Designing a minibinder against the ribosomal silencing factor RsfS

A tryptophan stands out from a strand of RsfS, the ribosomal silencing factor from Clostridia, in a largely hydrophobic site edged with charged residues. Every statement about binding here rests on the computed assessment of predicted structures, and nothing is measured.

Target sequence: MESRELVEKIVSILEEKKAKDLNIIDIREISILADYFVICSGTSTTHIKTLADEVEEKMLEAGIELLHKEGYNSARWILLDYGEVVVHIFHEEDRQFYNLERLWADGVMKHRQ

Starting binder: SVIDEFKKAMKKLRERLKKLLERRASDGDPESAEIRYKIFEALGRIALRKLKEADKTKSDEEVERMAEKLLREFAKFPQ

Predicted complex (target, then binder):
Amino acid sequence: MESRELVEKIVSILEEKKAKDLNIIDIREISILADYFVICSGTSTTHIKTLADEVEEKMLEAGIELLHKEGYNSARWILLDYGEVVVHIFHEEDRQFYNLERLWADGVMKHRQ
Amino acid sequence: SVIDEFKKAMKKLRERLKKLLERRASDGDPESAEIRYKIFEALGRIALRKLKEADKTKSDEEVERMAEKLLREFAKFPQ
């Protein structure tokens, strides 16, 4: 599955589960880390865990396995590594502190909601 | 090798960022500083994976250029 298709599937799942401040950053031309970062926020540790669980469950149902997951237990920030797409789920109170969007601001940014 | 050189540089970078996190912990939210370090470390693990995959198919010179670019990217990580 192409990375753009991965993004669209992940974003659809996150939107269905009411992720906040969803942002897609296309970094294909500026970094080898991934093709895209998908960044969003949740309103509580429970919401953040639900977002991560739903993405992992729905992606697996589509035959797409997670390469790595980080930060799940504390759920202030969770990373889901899908290879060419890397998902970041922050607690909304902490979103601006890490300033991830700024680091790759030279990338093409596509805001979702 | 280029991979060995990258690992050495990443270790030094992590040590410098660890010192930054320790200074930032005195600002009243040590868990925020720890999470910032963990984000940096997770992205570093991804970078290593990408370099290992590139090393299988690309010239040593190209892999070295990729590693150098990654080091510059990580040098910009919040401080």
């Amino acid at each position: 599955m192409e990375s753009r298709e991965l993004v669209e599937k992940i974003v659809s799942i996150l939107e269905e589960k009411k992720a906040k401040d969803l942002n897609i950053i296309d970094i294909r031309e500026i970094s080898i880390l991934a093709d895209y970062f998908v960044i969003c926020s949740g309103t509580s540790t429970t919401h953040i865990k639900t977002l991560a669980d739903e993405v992992e469950e729905k992606m697996l149902e589509a035959g797409i396995e997670l390469l790595h997951k980080e930060g799940y237990n504390s759920a202030r920030w969770i990373l889901l590594d899908y290879g060419e797409v890397v998902v970041h789920i922050f607690h909304e109170e902490d979103r601006q502190f890490y300033n991830l969007e700024r680091l790759w601001a030279d990338g093409v940014m596509k805001h979702r909601q | 090798s280029v991979i060995d050189e990258f690992k050495k540089a990443m270790k030094k970078l992590r040590e410098r960022l660890k010192k930054l996190l320790e200074r930032r912990a005195s600002d009243g939210d040590p868990e925020s500083a720890e999470i910032r370090y963990k984000i940096f470390e997770a992205l570093g693990r991804i970078a290593l994976r990408k370099l290992k995959e590139a090393d299988k198919t690309k010239s040593d010179e190209e892999v070295e250029r990729m590693a150098e670019k990654l080091l510059r990217e990580f040098a910009k990580f919040p401080q």

That tryptophan is target W77. The 79-residue binder lays helix 2 across it, while helix 3 meets the target loop from I30 to L33. Each variant is made from, and compared with, the best design so far, called the parent sequence.

1. Following R16Y, the complex shows improved predicted binding. Neither side chain makes a lasting target contact from this position in binder helix 1, so the contacts do not explain the gain. An effect on the binder's own fold is possible. R16Y joins the parent sequence.

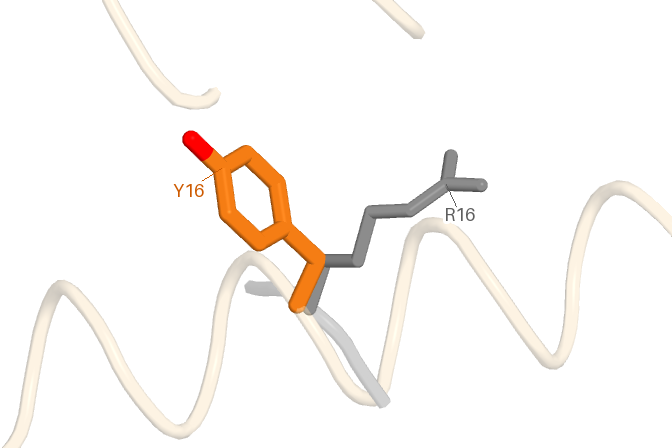
R16Y, with the old side chain gray and the new one orange; target residues, blue in close-ups, are too distant to appear. Here and below, any dashes link polar atoms that lie close in one sampled model; the description keeps to bonds found in a majority of the models.

2. With L17F+I35T+K38E, predicted affinity worsens. Binder I35 in helix 2 rests against target R76, W77 and Q96, whereas the smaller, polar threonine only grazes R76 and W77. Binder residue 38 still meets target W77 after its charge reversal, and residue 17 stays off the interface. Lost packing at 35 is a plausible cause, though it is not isolated. The parent sequence stays.

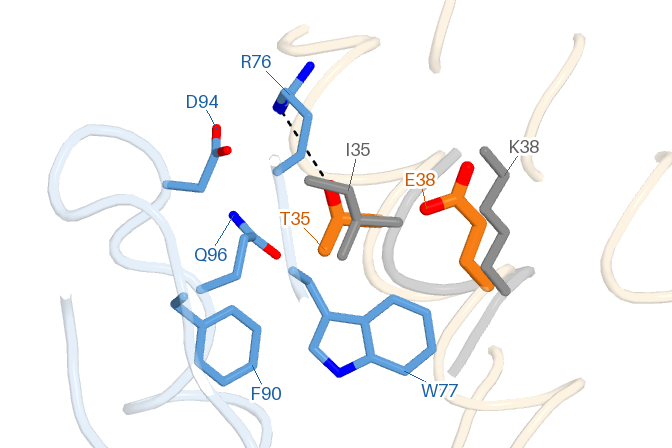
I35T and K38E beside target R76, W77, F90, D94 and Q96.

3. Under K12E+S32R+L43F, the interface is expected to become neither stronger nor weaker. In helix 2, binder S32 makes a backbone hydrogen bond with target Q96. Arginine instead forms a salt bridge with target D94, hydrogen bonds to E93 and Y98, and lies against F97 and Y98, though close to the positive R76. Binder F43 widens its contacts, residue 12 makes none, and some packing on target W77, L79 and W104 disappears elsewhere. Gains and losses may cancel, and the set is not kept.

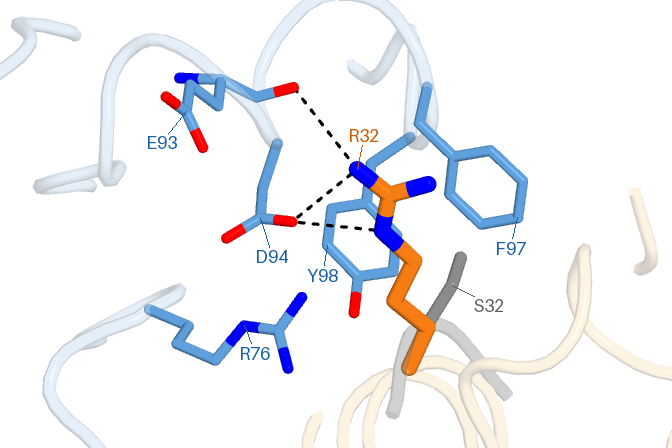
S32R with target R76, E93, D94, F97 and Y98, the old binder laid onto the new pose.

4. The single substitution L43F is predicted to underperform the parent sequence. Binder L43 contacts target W104, and phenylalanine also reaches F37, H88 and L100. More contact need not mean a better fit: the rigid ring may be too bulky here. Leucine stays, and the result suggests that something in variant 3 offsets this cost.

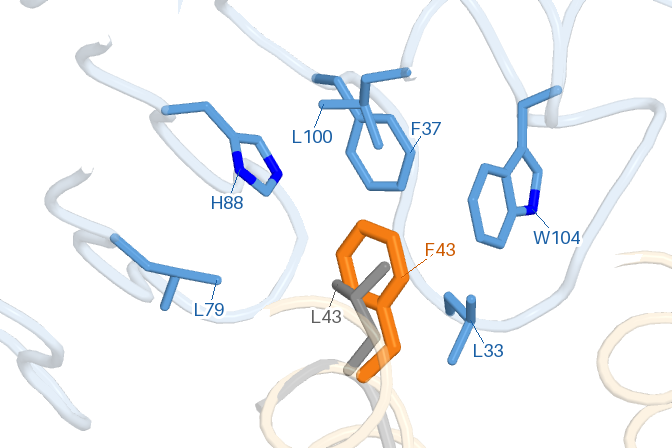
L43F among target L33, F37, L79, H88, L100 and W104.

5. For I35V+I39V+A47Y, modelled binding is much lower. Each valine removes a carbon from the face of helix 2. Binder residue 35 loses its packing and only brushes target D94 and Y98, while residue 39 keeps target W77 but loses F90. Binder Y47 presses on target L33, which alanine hardly reaches, and helix 3 loses its contacts with that residue and the I30 backbone. Both underfilling and crowding may contribute. The set is dropped.

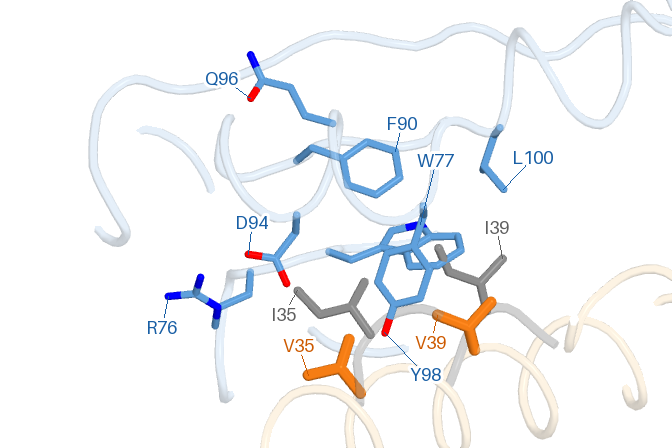
I35V and I39V near target R76, W77, F90, D94 and Y98.

6. Following I35H, the complex shows impaired binding in the prediction. Histidine retains target R76 but gives up W77 and Q96, and binder E31 and F77 also lose packing. This single substitution suggests that a branched hydrophobic side chain suits the spot better than a polar ring. Isoleucine stays.

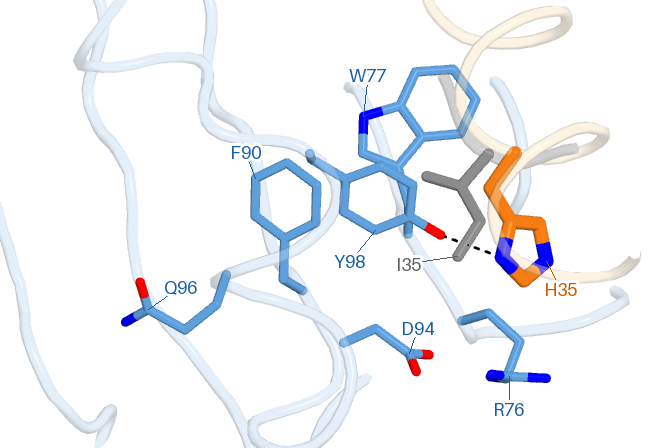
I35H beside target R76, W77, Q96 and Y98.

7. With K12E, computed affinity is maintained. Neither charge at this helix 1 position holds a target contact, and the substitution is not adopted. Its neutrality makes S32R the likelier compensating change in variant 3.

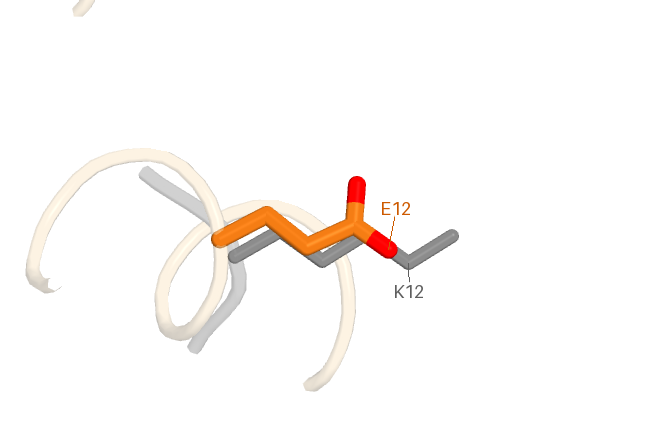
K12E, with no target residue near enough to draw.

8. Under L43F+I46Y+K50I, the interface is expected to become far weaker. In the parent sequence, binder L43 meets target W104, binder I46 nestles among target L33, L79, D81 and V86, and binder K50 touches target I32 and pairs with E84. The variant cannot be placed reliably on the target, so its contacts are unknown. Added bulk and a lost charge are plausible reasons, and nothing is carried forward.

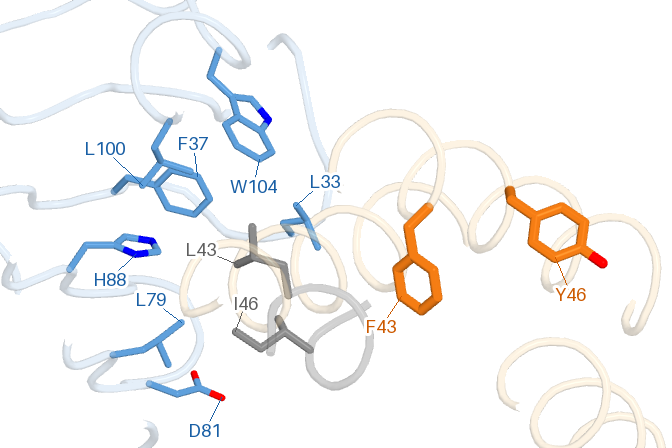
I46Y and L43F laid onto the earlier design's pose, with target L33, F37, L79, D81 and W104.

9. The set E31D+R36S+L51W, all in helix 2, underperforms the parent sequence in the prediction. Binder residue 31 trades packing on target R76 for a salt bridge. Residue 36 leaves target Q96 and only skims Y98, and residue 51 loses its faint contact with target I32. The binder shifts, bringing helix 1 onto the target while losing the salt bridge from binder R45 to target E70 and the packing of binder L43 and M66. No single substitution can be blamed, and none is kept.

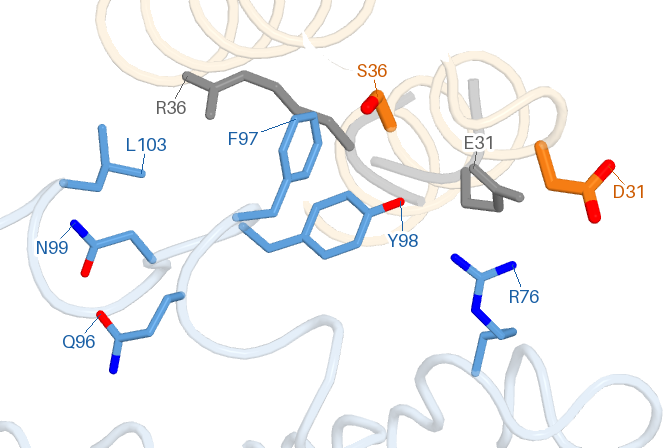
R36S and E31D with target R76, Q96, F97 and Y98.

10. For L51V, predicted binding is lower. Binder L51 only grazes target I32, and valine has no stable contact. Farther along the helix, binder K38 leaves target W77. These small changes explain little, so leucine may matter for the helix itself, which β-branched valine tends to support less well. Leucine is retained.

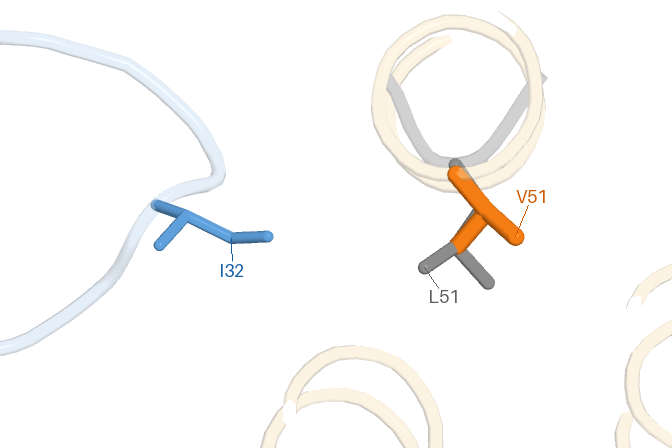
L51V near target I32.

11. Following I39M, the modelled complex shows essentially unchanged binding. Methionine preserves the packing on target W77 and F90 and adds Y98. Elsewhere, binder R45 gains a hydrogen bond to target H68, while binder K38 and F77 lose some packing. Position 39 appears to accept a longer, flexible hydrophobic side chain, but the parent sequence stands.

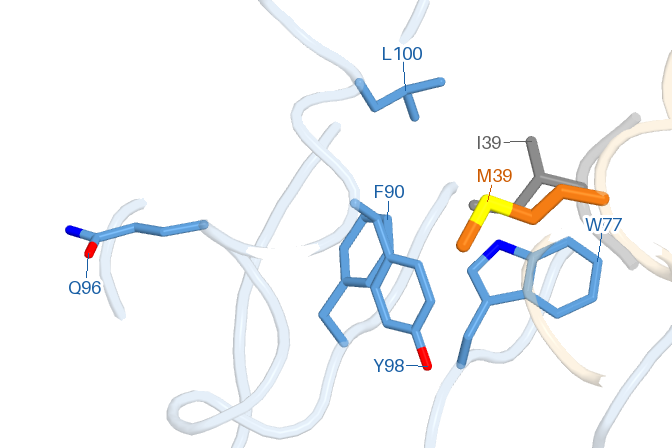
I39M among target W77, F90, Q96, Y98 and L100.

12. With R36K+K50N+K76R, predicted affinity holds. Binder residue 36 moves from target Q96 to Y98. Binder N50 gives up the salt bridge to target E84 but hydrogen bonds to the backbone of target I32 and L33. In helix 3, binder R76 bonds to the backbone of target R102 and L103, where lysine makes only a glancing contact. Binder I39 also exchanges target F90 for E70 and L79. These trades seem to balance, and the set is not adopted.

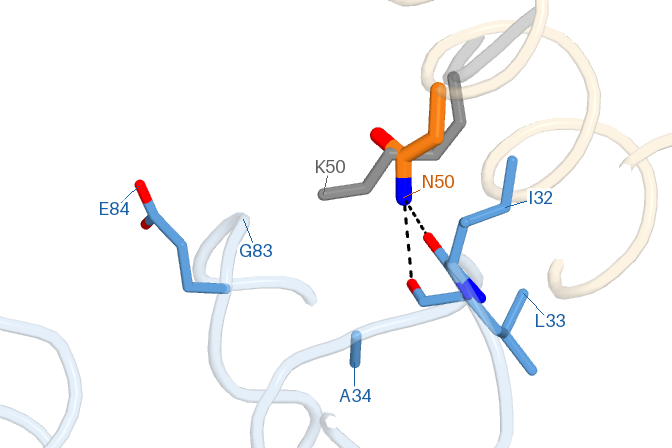
K50N with target I32, L33, A34, G83 and E84.

13. Under R36N+L70I+F77W, the computed interface becomes weaker. Binder residue 36 again switches from target Q96 to Y98. In helix 3, binder I70 keeps target I32 but loses L33, and the new tryptophan keeps target L103 while trading W104 for L100. Hydrophobic side chains of a different shape may fit less well, although the three effects cannot be separated. The parent sequence stays.

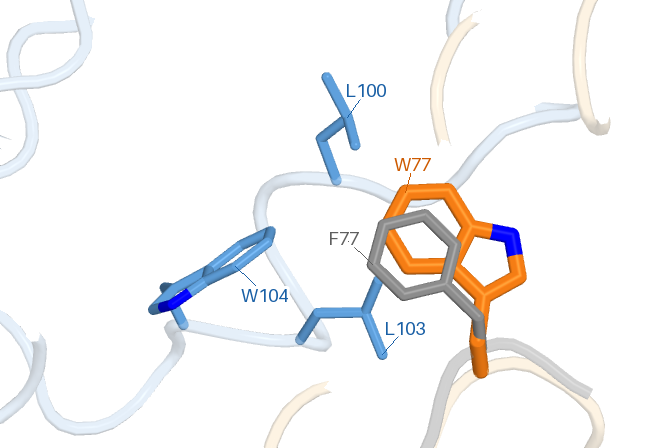
Binder F77W beside target L100, L103 and W104.

14. The substitution L70E is predicted to match the parent sequence. Binder L70 lies against target I32 and L33. Glutamate loses L33 but hydrogen bonds to target S31 and the I32 backbone. Binder K50 gains hydrogen bonds to the target backbone as binder K69 and E73 lose bonds to the loop. The loop's polar groups apparently compensate for the lost hydrophobic contact, but the substitution is not kept.

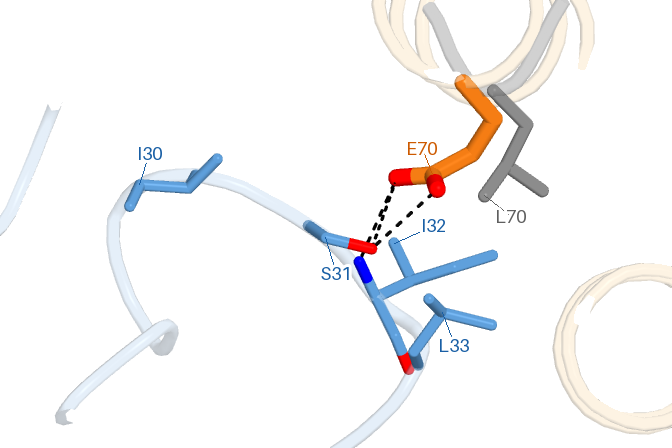
Binder L70E against target I30, S31, I32 and L33.

15. For E5R+A9E+S32R, predicted binding is higher. Binder positions 5 and 9 in helix 1 have no lasting target contact before or after. In place of serine's bond with target Q96, binder R32 pairs with target D94, bonds to the E93 backbone and lies along F97 and Y98, apparently outweighing the nearby charge of target R76. This agrees with variant 3, although S32R is not isolated. All three substitutions join the parent sequence.

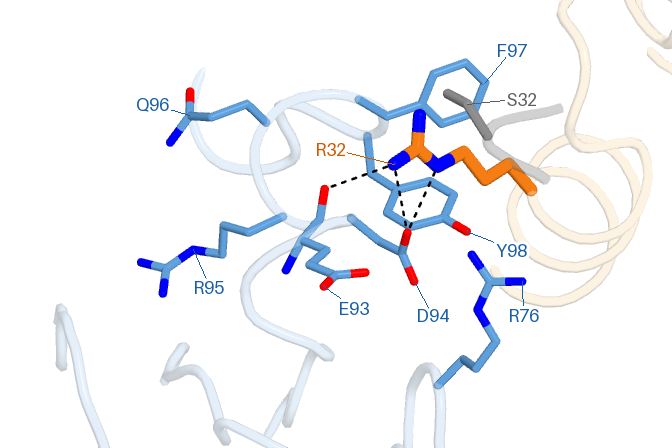
S32R with target R76 and the stretch from E93 to Y98.

16. Following K12E+L43F+A47G, the complex shows severely impaired predicted binding. Binder F43 reaches beyond target W104 to L33, F37, L79 and H88, while G47, like alanine, scarcely meets target L33. The binder shifts, drawing helix 1 onto the target and binder E12 against target V108. Binder I39 loses target F90, and binder R45 loses its salt bridge to target E70. A bulky ring and a helix-loosening glycine may together unseat helix 2. The set is discarded.

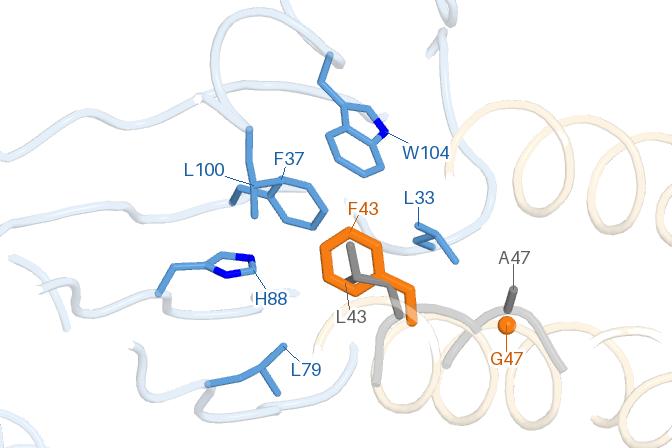
L43F and A47G among target L33, F37, L79, H88 and W104.

17. With K12E alone on the current parent sequence, predicted affinity is maintained. Neither side chain holds a target contact, and lysine stays. The loss in variant 16 therefore probably depends on its helix 2 substitutions.

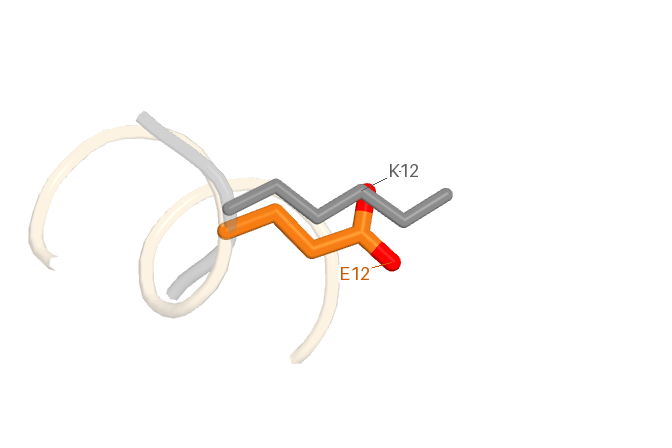
K12E, with the target too distant to be drawn.

The best design overall is variant 15, which carries E5R+A9E+R16Y+S32R. It is predicted to bind better than the starting binder, and its interface is modelled with confidence.

Final binder: SVIDRFKKEMKKLREYLKKLLERRASDGDPERAEIRYKIFEALGRIALRKLKEADKTKSDEEVERMAEKLLREFAKFPQ

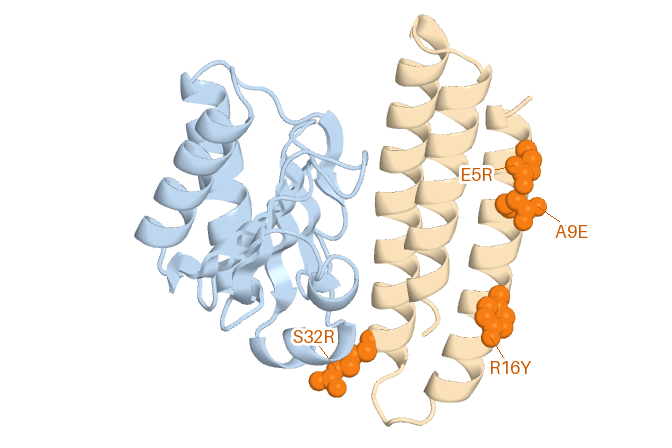
The final complex, with the target pale blue, the binder pale orange and side chains that differ from the start as orange spheres.

The predictions favor a helix 2 with a face of medium-sized aliphatic side chains: isoleucine at binder 35 and isoleucine or methionine at 39 against target W77, leucine at 43 against target W104, and isoleucine at 46 between target L33 and L79. Charges line this face. Binder R32, R45, R49 and K50 pair with target D94, E70, D81 and E84 respectively, and binder D29 and E31 meet target R76. Beside the target's I30 to L33 loop, binder positions 50 and 70 appear to accept polar replacements that form hydrogen bonds. Off the main interface, the predictions prefer tyrosine at binder 16 and leucine at 51. They disfavor phenylalanine at 43 and histidine at 35, along with combinations that shrink 35 and 39, put tyrosine at 46 or 47, or put glycine at 47.